# Nanobody mutants against a Paenibacillus site-specific integrase

Target, a site-specific integrase from Paenibacillus (possibly a single domain): MNYIQGFEAYLRSKDRSENTVSCYIRDVLQFIAWYRGKTEYGLDKWIELDGVEYKKVLQSTNQAILTINRKIASINVFSQWMHQQGYIKEEIHIEAVRNKVVRQYRVVRSRSFCR

Starting nanobody, numbered sequentially along the chain: QVQLVESGGGLVQAGGSLRLSCAASGRLSISYNVGWFRQAQGKEREFVATINLFDGRTYYTNSVKGRFTISRDDATNTVYLQMNSLKPEDTAIYYCAAAYINIDFIGTGPSDYDYWGQGTQVTVSS

Computed backbone of the complex, before any changes:
Amino acid sequence: MNYIQGFEAYLRSKDRSENTVSCYIRDVLQFIAWYRGKTEYGLDKWIELDGVEYKKVLQSTNQAILTINRKIASINVFSQWMHQQGYIKEEIHIEAVRNKVVRQYRVVRSRSFCR
Amino acid sequence: QVQLVESGGGLVQAGGSLRLSCAASGRLSISYNVGWFRQAQGKEREFVATINLFDGRTYYTNSVKGRFTISRDDATNTVYLQMNSLKPEDTAIYYCAAAYINIDFIGTGPSDYDYWGQGTQVTVSS
């Protein structure tokens, strides 16, 4: 089963730009590499606990919250697609990391798209 | 969607070197493995080397380990096969091929690759 080929085709069917597709694929490949590094199981055995664990891994890095949340969003879209295809039995949803400090009017607009 | 064009083949003396290039047009993104296969006269197409464009990992068939190096240039969307210490048995048509990355295995068969170039002849004379 080639999940990357199927997911890329899915993203292109949604009229995503080349940059957006590449960014989603990069984030998903990073997750898959981590998942394969921790277990001998295939991605069809992906469960909610794996998502929680990966979020903790991302938070342990020095990445900005916006970057972490972009990666989480990519993985959630991938999980939804895998579930829609029947590859996993339950949708996996990873909750975004909340930004606890919003002070000035100058709120930075979220870049909701992968680039 | 992906078009691959090989270059760099030619005639070389045993012990010599050649560098093959695989230039890609279209969407050769980080989602691909790019590999080299070769086909000697009267033989089936056989795997030579592959590179994972996402993480840069490489894999080689045993007969070329230590002599051949696969690499990429992200700036020019090009994959190279540096062939050193060439032997007459390396004589073949060399094909560049691309396949989507598969987390479950490294593809070493021709049927594992989706896109192919037209090939470049390498001839090693004694």
């Amino acid at each position: 089963m080639n999940y990357i080929q199927g997911f890329e085709a899915y993203l292109r069917s949604k009229d995503r730009s080349e940059n957006t597709v590449s960014c989603y694929i990069r984030d998903v490949l990073q997750f898959i590499a981590w998942y394969r590094g921790k277990t001998e199981y295939g991605l069809d055995k992906w469960i909610e606990l794996d998502g929680v664990e990966y979020k903790k891994v991302l938070q342990s890095t020095n990445q900005a919250i916006l970057t972490i949340n972009r990666k989480i969003a990519s993985i959630n879209v991938f999980s939804q697609w895998m579930h829609q295809q029947g590859y996993i039995k339950e949708e996996i949803h990873i909750e975004a990391v909340r930004n606890k400090v919003v002070r000035q009017y100058r709120v930075v607009r979220s870049r909701s798209f992968c680039r | 969607q992906v078009q691959l064009v090989e270059s760099g083949g030619g005639l070389v003396q045993a012990g010599g070197s050649l560098r093959l290039s695989c230039a890609a047009s279209g969407r050769l993104s980080i989602s691909y493995n790019v590999g080299w296969f070769r086909q000697a006269q009267g033989k089936e197409r056989e795997f030579v080397a592959t590179i994972n464009l996402f993480d840069g990992r490489t894999y080689y068939t045993n007969s070329v380990k230590g002599r051949f190096t696969i690499s990429r240039d992200d700036a020019t969307n090009t994959v190279y096969l540096q062939m050193n210490s060439l032997k007459p048995e390396d004589t073949a048509i060399y094909y560049c091929a691309a396949a989507y990355i598969n987390i479950d295995f490294i593809g070493t068969g021709p049927s594992d690759y989706d896109y192919w170039g037209q090939g470049t002849q390498v001839t090693v004379s004694s």

Every structure described here, and every gain, loss or lack of change in binding, is a computational estimate rather than a measurement.

## 1. Asn102 to Gln and Ile103 to Phe

Mutating Asn102 to Gln and Ile103 to Phe, both in the nanobody's CDR3, gives a poorer predicted binder than the starting design. Originally, Asn102 grazes target Met1 and Asn2, while Ile103 rests against target Ile32 and Arg36. The mutant cannot be placed reliably, so its contacts are unknown. A phenyl ring may be too bulky beside Ile32, although the longer Gln102 could also be responsible.

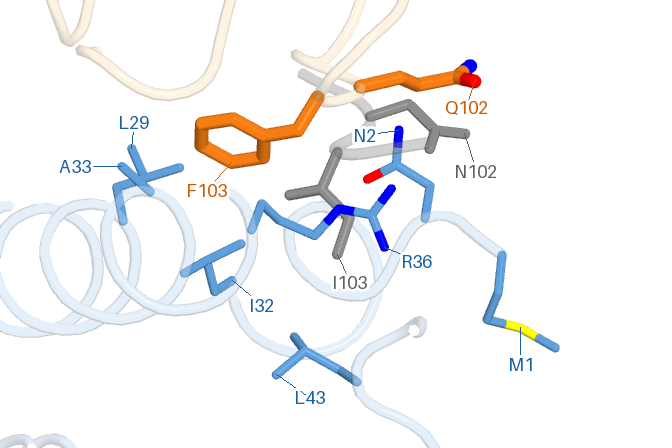
Ile103 to Phe and Asn102 to Gln near target Met1, Asn2, Ile32 and Arg36, with old side chains gray, new ones orange and target residues blue. The close-ups each come from a single predicted structure, whose polar contacts are dashed; the text counts only contacts that most of the models share.

## 2. Tyr100 to Trp and Asn102 to Gly

With Tyr100 to Trp and Asn102 to Gly in CDR3, the modelled interaction gets much weaker. Tyr100 lies against Gln5 and Glu8 on a target helix, and its backbone forms a hydrogen bond with target Asn2. No dependable pose emerges for the mutant. The larger indole may fit poorly against the helix, and glycine may loosen the loop.

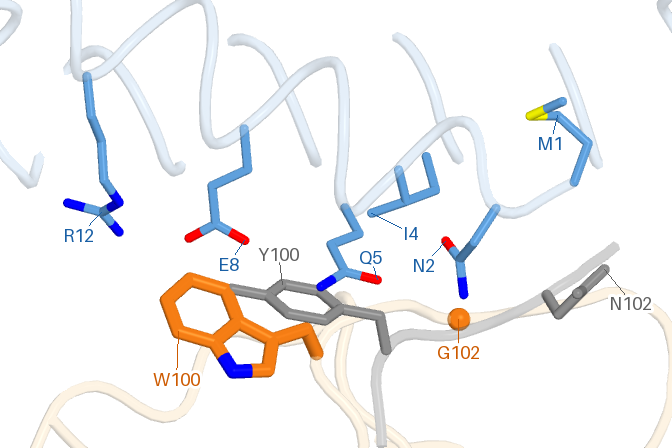
Tyr100 to Trp and Asn102 to Gly, laid onto the earlier pose near target Asn2, Gln5 and Glu8.

## 3. Phe54 to Ser and Tyr100 to Gln

The mutant combining Phe54 to Ser in CDR2 with Tyr100 to Gln scores far below the starting design. Phe54 normally covers target Arg26, Leu29 and Gln30, a helical patch where a ring can meet both leucine and the hydrocarbon stretches of polar side chains. The mutant's position is uncertain. Replacing both aromatic rings with smaller polar groups probably sacrifices considerable buried surface.

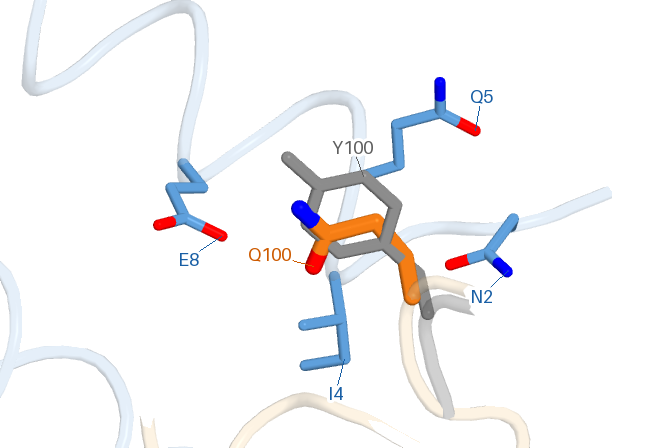
Tyr100 to Gln, laid onto the earlier pose beside target Asn2, Ile4, Gln5 and Glu8.

## 4. Asn33 to Asp and Gly107 to Ser

Asn33 to Asp in CDR1, together with Gly107 to Ser in CDR3, weakens the modelled interaction. Neither original residue touches the target consistently, and the mutant has no well-defined placement, so contacts do not explain the loss. The added negative charge or the reduced backbone freedom might disturb the loops.

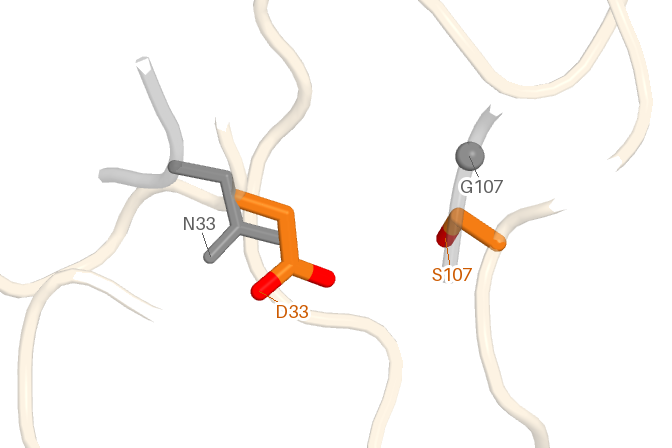
Asn33 to Asp and Gly107 to Ser, with no target residue close enough to draw.

## 5. Ser31 to Ala and Phe54 to Ile

A much poorer predicted binder results from Ser31 to Ala in CDR1 and Phe54 to Ile. Ser31 makes a hydrogen bond to target Glu8, and alanine lacks its hydroxyl. Isoleucine keeps position 54 hydrophobic but offers no flat face to target Arg26, Leu29 and Gln30. Either loss could matter, and no trustworthy pose is available to distinguish them.

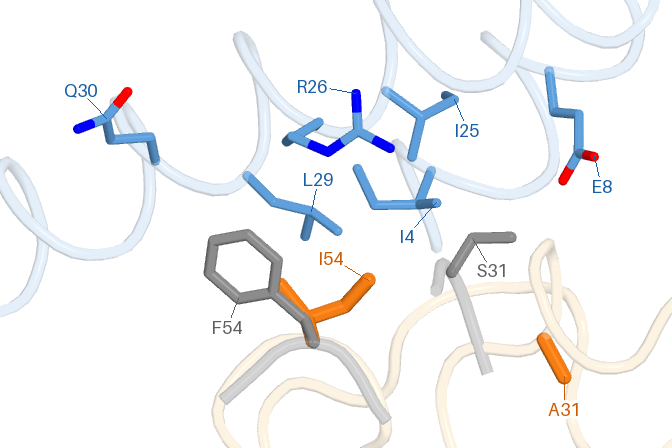
Phe54 to Ile and Ser31 to Ala, laid onto the earlier pose near target Glu8, Arg26, Leu29 and Gln30.

## 6. Ile30 to Val and Ile103 to Val

Mutating Ile30 to Val in CDR1 and Ile103 to Val in CDR3 strengthens the modelled interaction, and this mutant becomes the running best. Val30 keeps the contact with target Arg26, while Val103 stays against target Ile32 but no longer reaches Arg36. Each mutation removes one carbon and preserves a branched, nonpolar side chain. That may let the loops settle more comfortably, though neither mutation can be credited alone.

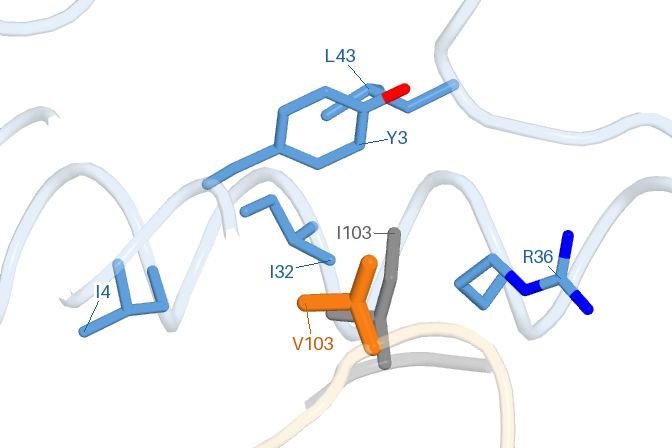
Ile103 to Val among target Tyr3, Ile4, Ile32, Arg36 and Leu43.

## 7. Val30 to Glu and Tyr100 to Ser

Val30 to Glu with Tyr100 to Ser scores far below the running best. In that design, Tyr100 lies along target Gln5 and Glu8 and forms a hydrogen bond with Glu8, an arrangement serine is probably too short to reproduce. Glu30 could in principle pair with target Arg26, but it gives up valine's nonpolar surface. The mutant yields no reliable pose to support such a salt bridge.

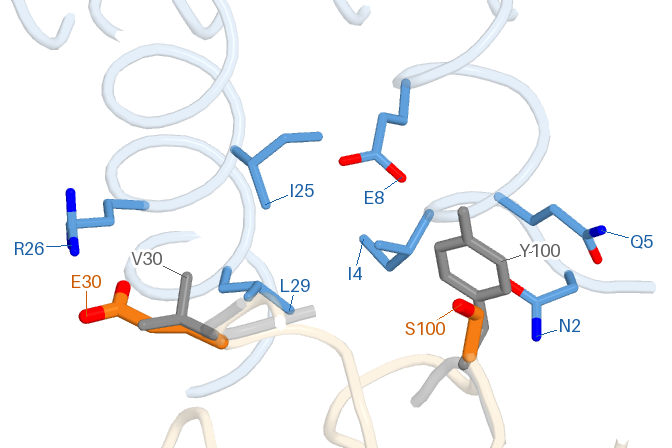
Tyr100 to Ser and Val30 to Glu, laid onto the earlier pose near target Gln5, Glu8, Ile25 and Arg26.

## 8. Phe54 to Tyr and Ile101 to Leu

The modelled interaction becomes much weaker with Phe54 to Tyr in CDR2 and Ile101 to Leu in CDR3. Both original residues touch target Leu29, and the Ile101 backbone also forms a hydrogen bond with target Asn2. Although both mutations are conservative, the mutant's placement is unresolved. The surface around Leu29 may leave little room for an added hydroxyl or a shifted branch point.

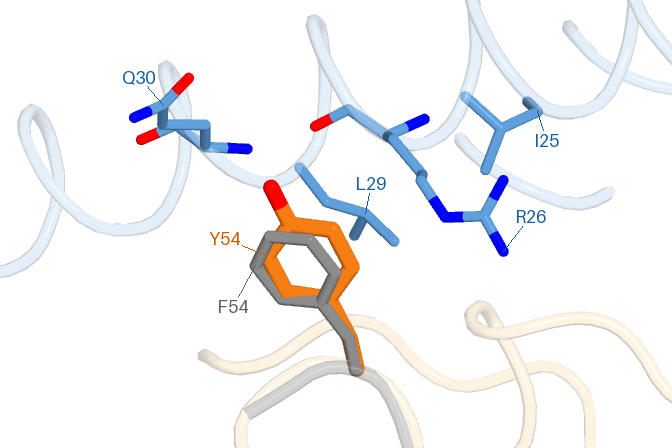
Phe54 to Tyr, laid onto the earlier pose beside target Ile25, Arg26, Leu29 and Gln30.

## 9. Tyr100 to Phe and Ile101 to Lys

The CDR3 pair Tyr100 to Phe and Ile101 to Lys makes a far poorer predicted binder than the running best. Phenylalanine retains the ring but has no hydroxyl to offer target Glu8. Lysine puts a charge where isoleucine meets nonpolar target Leu29. Both are plausible penalties, but the mutant has no credible pose in which to examine them.

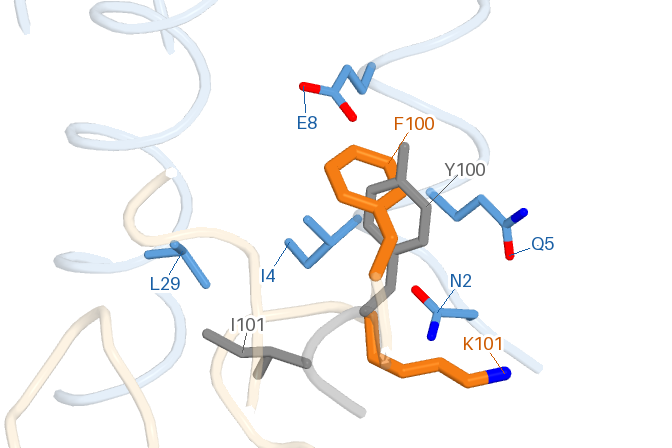
Tyr100 to Phe and Ile101 to Lys, laid onto the earlier pose near target Asn2, Gln5, Glu8 and Leu29.

## 10. Phe54 to Leu and Ile101 to Leu

Combining Phe54 to Leu with Ile101 to Leu sharply weakens the modelled interaction. The side chains that flank target Leu29 remain hydrophobic, yet the complex is no longer predicted with confidence, suggesting that shape matters here. Because Leu101 also appears in mutant 8, it could account for both losses whatever occupies position 54.

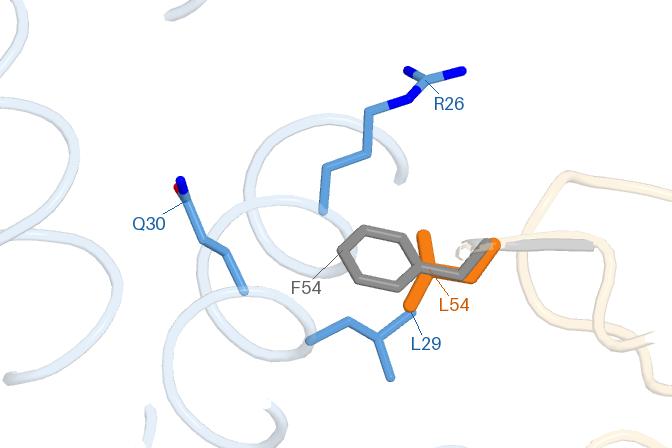
Phe54 to Leu, laid onto the earlier pose beside target Arg26, Leu29 and Gln30.

## 11. Asn33 to Asp and Asn102 to Gly

Paired together, Asn33 to Asp and Asn102 to Gly score far below the running best. Asn33 has no lasting target contact, Asn102 only brushes target Met1 and Asn2, and the mutant cannot be positioned reliably. Such sparse contacts do not explain so large a drop. Glycine might destabilize the CDR3 segment holding Tyr100, Ile101 and Val103, but Asp33 is equally suspect.

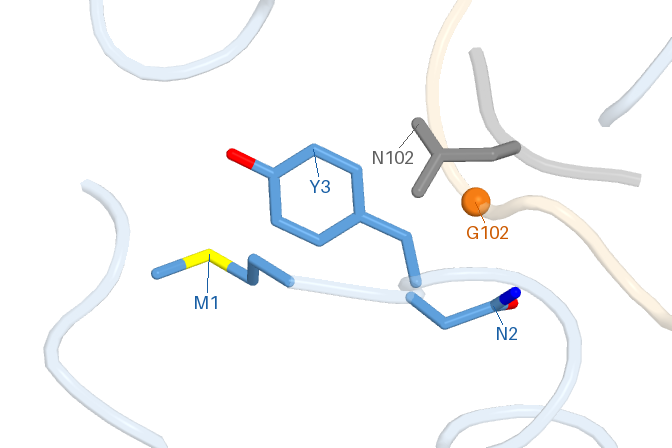
Asn102 to Gly, laid onto the earlier pose near target Met1, Asn2 and Tyr3.

## 12. Tyr100 to Asn and Val103 to Tyr

Tyr100 to Asn and Val103 to Tyr produce a much poorer predicted binder, with an uncertain pose. Asparagine can form hydrogen bonds but lacks the reach and surface that tyrosine presents to target Gln5 and Glu8. Tyr103 introduces a large ring where valine meets target Ile32. As with Phe103 in mutant 1, crowding is possible but is not tested in isolation.

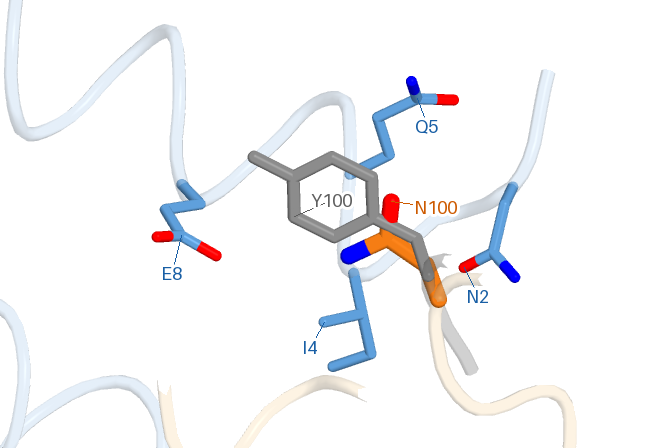
Tyr100 to Asn beside target Asn2, Ile4, Gln5 and Glu8.

## 13. Arg57 to Asn and Asp114 to Gln

With Arg57 to Asn in CDR2 and Asp114 to Gln in CDR3, the mutant scores above the running best and replaces it. Neither position engages the target consistently before or after mutation, so direct contacts do not account for the gain. Exchanging these charged side chains for neutral amides may affect loop conformation or longer-range electrostatics.

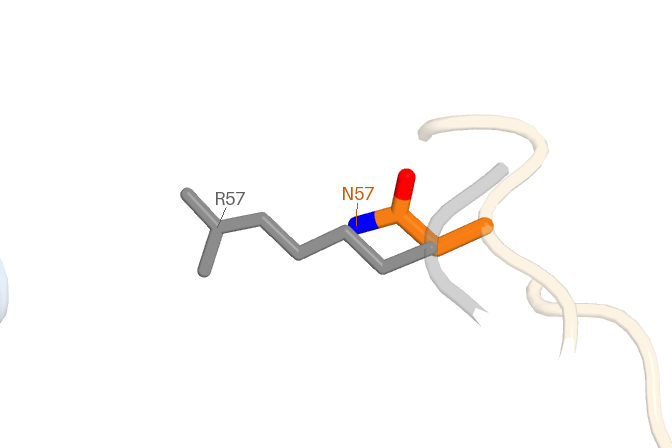
Arg57 to Asn, with no target residue near enough to draw.

## 14. Ala99 to Gly and Asp104 to Glu

The modelled interaction gets stronger with Ala99 to Gly and Asp104 to Glu in CDR3, and both are carried forward. Position 99 stays clear of the target. Asp104 forms a salt bridge with target Arg36, whereas Glu104 only lightly touches Arg36 and Tyr3. Meanwhile, nanobody Val103 gains contact with target Ile4. A small loop adjustment may improve nonpolar packing enough to outweigh the lost salt bridge.

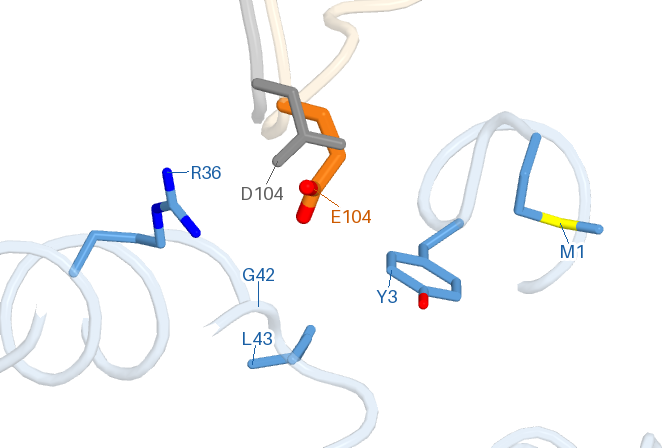
Asp104 to Glu near target Met1, Tyr3, Arg36, Gly42 and Leu43.

## 15. Asn52 to Ser and Phe105 to Arg

Asn52 to Ser in CDR2 and Phe105 to Arg in CDR3 give a better predicted binder, which becomes the running best. Neither the old nor the new side chains make persistent target contacts. Elsewhere, nanobody Val30 now reaches target Ile25. This hydrophobic pairing could contribute, although how the mutations bring it about is unclear.

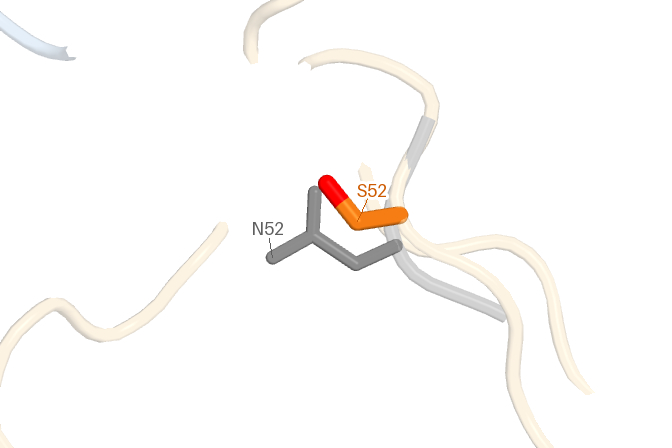
Asn52 to Ser, with no target residue within drawing distance.

## 16. Val30 to Ile and Ser31 to Thr

The CDR1 mutant carrying Val30 to Ile and Ser31 to Thr scores far below the running best. Val30 touches target Ser22, Ile25 and Arg26, but the larger Ile30 retains only Arg26. Thr31 lies against target Ile4 and Ile25 and loses the hydrogen bond that Ser31 makes to Glu8. In CDR3, Ile101 gains contact with target Ile4, while Tyr100 no longer rests against Glu8. The extra bulk appears to shift the interface, and the new nonpolar contacts do not seem to compensate.

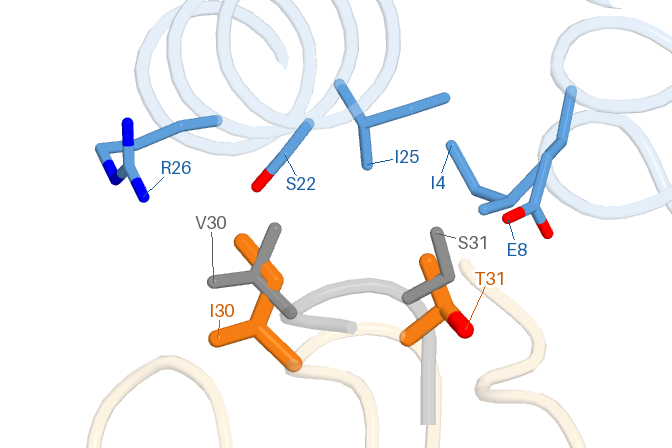
Val30 to Ile and Ser31 to Thr among target Ile4, Glu8, Ser22, Ile25 and Arg26.

## 17. Leu28 to Ile and Asn33 to Val

Mutating Leu28 to Ile and Asn33 to Val in CDR1 yields a better predicted binder than the running best, and both mutations are kept. Neither position has a sustained target contact in either design. Nanobody Arg27, however, regains the packing and salt bridge with target Glu18 that it has in the starting design, while also approaching the like-charged target Arg12. The new β-branched residues may hold CDR1 in a shape that favors this pairing.

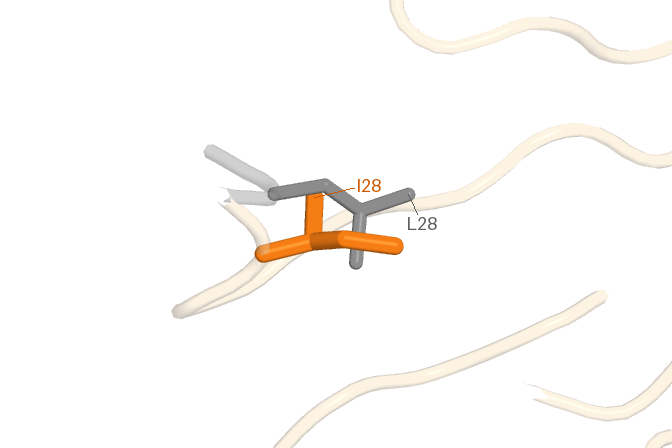
Leu28 to Ile, with no target residue close enough to show.

## The best design and what the target favors

Mutant 17 is the best design overall. It accumulates the mutations of mutants 6, 13, 14, 15 and 17, scores far above the starting nanobody, and has a confidently predicted interface.

Final sequence: QVQLVESGGGLVQAGGSLRLSCAASGRISVSYVVGWFRQAQGKEREFVATISLFDGNTYYTNSVKGRFTISRDDATNTVYLQMNSLKPEDTAIYYCAAGYINVERIGTGPSDYQYWGQGTQVTVSS

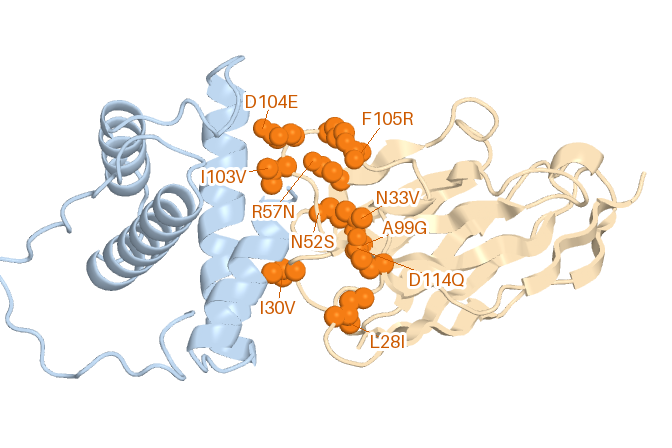
The final complex, with the target pale blue, the nanobody pale orange and side chains that differ from the start shown as orange spheres.

Because every mutant changes a pair of residues, the preferences at individual positions are inferences. The predictions favor keeping Phe54 against target Arg26, Leu29 and Gln30, and Tyr100 against target Ile4, Gln5 and Glu8, with its hydrogen bond to Glu8. They also favor Ile101, which touches target Leu29 and forms a backbone hydrogen bond with Asn2. Every mutant altering any of these positions is a much poorer predicted binder, even when the replacement is chemically similar.

Around this core, the models prefer compact side chains: Val30 against target Ile25 and Arg26, Val103 against target Tyr3, Ile4 and Ile32, and Ser31 bonded to target Glu8. Arg27 supplies a positive charge for target Glu18. Glu104 ends up against target Tyr3, and a salt bridge to Arg36 appears dispensable.

The predictions argue against aromatic rings at position 103, added bulk across positions 30 and 31, charge at 30 or 101, aspartate at 33, and replacing Asn102. They favor preserving the core contacts, trimming nearby nonpolar side chains, and varying loop positions that do not themselves touch the target.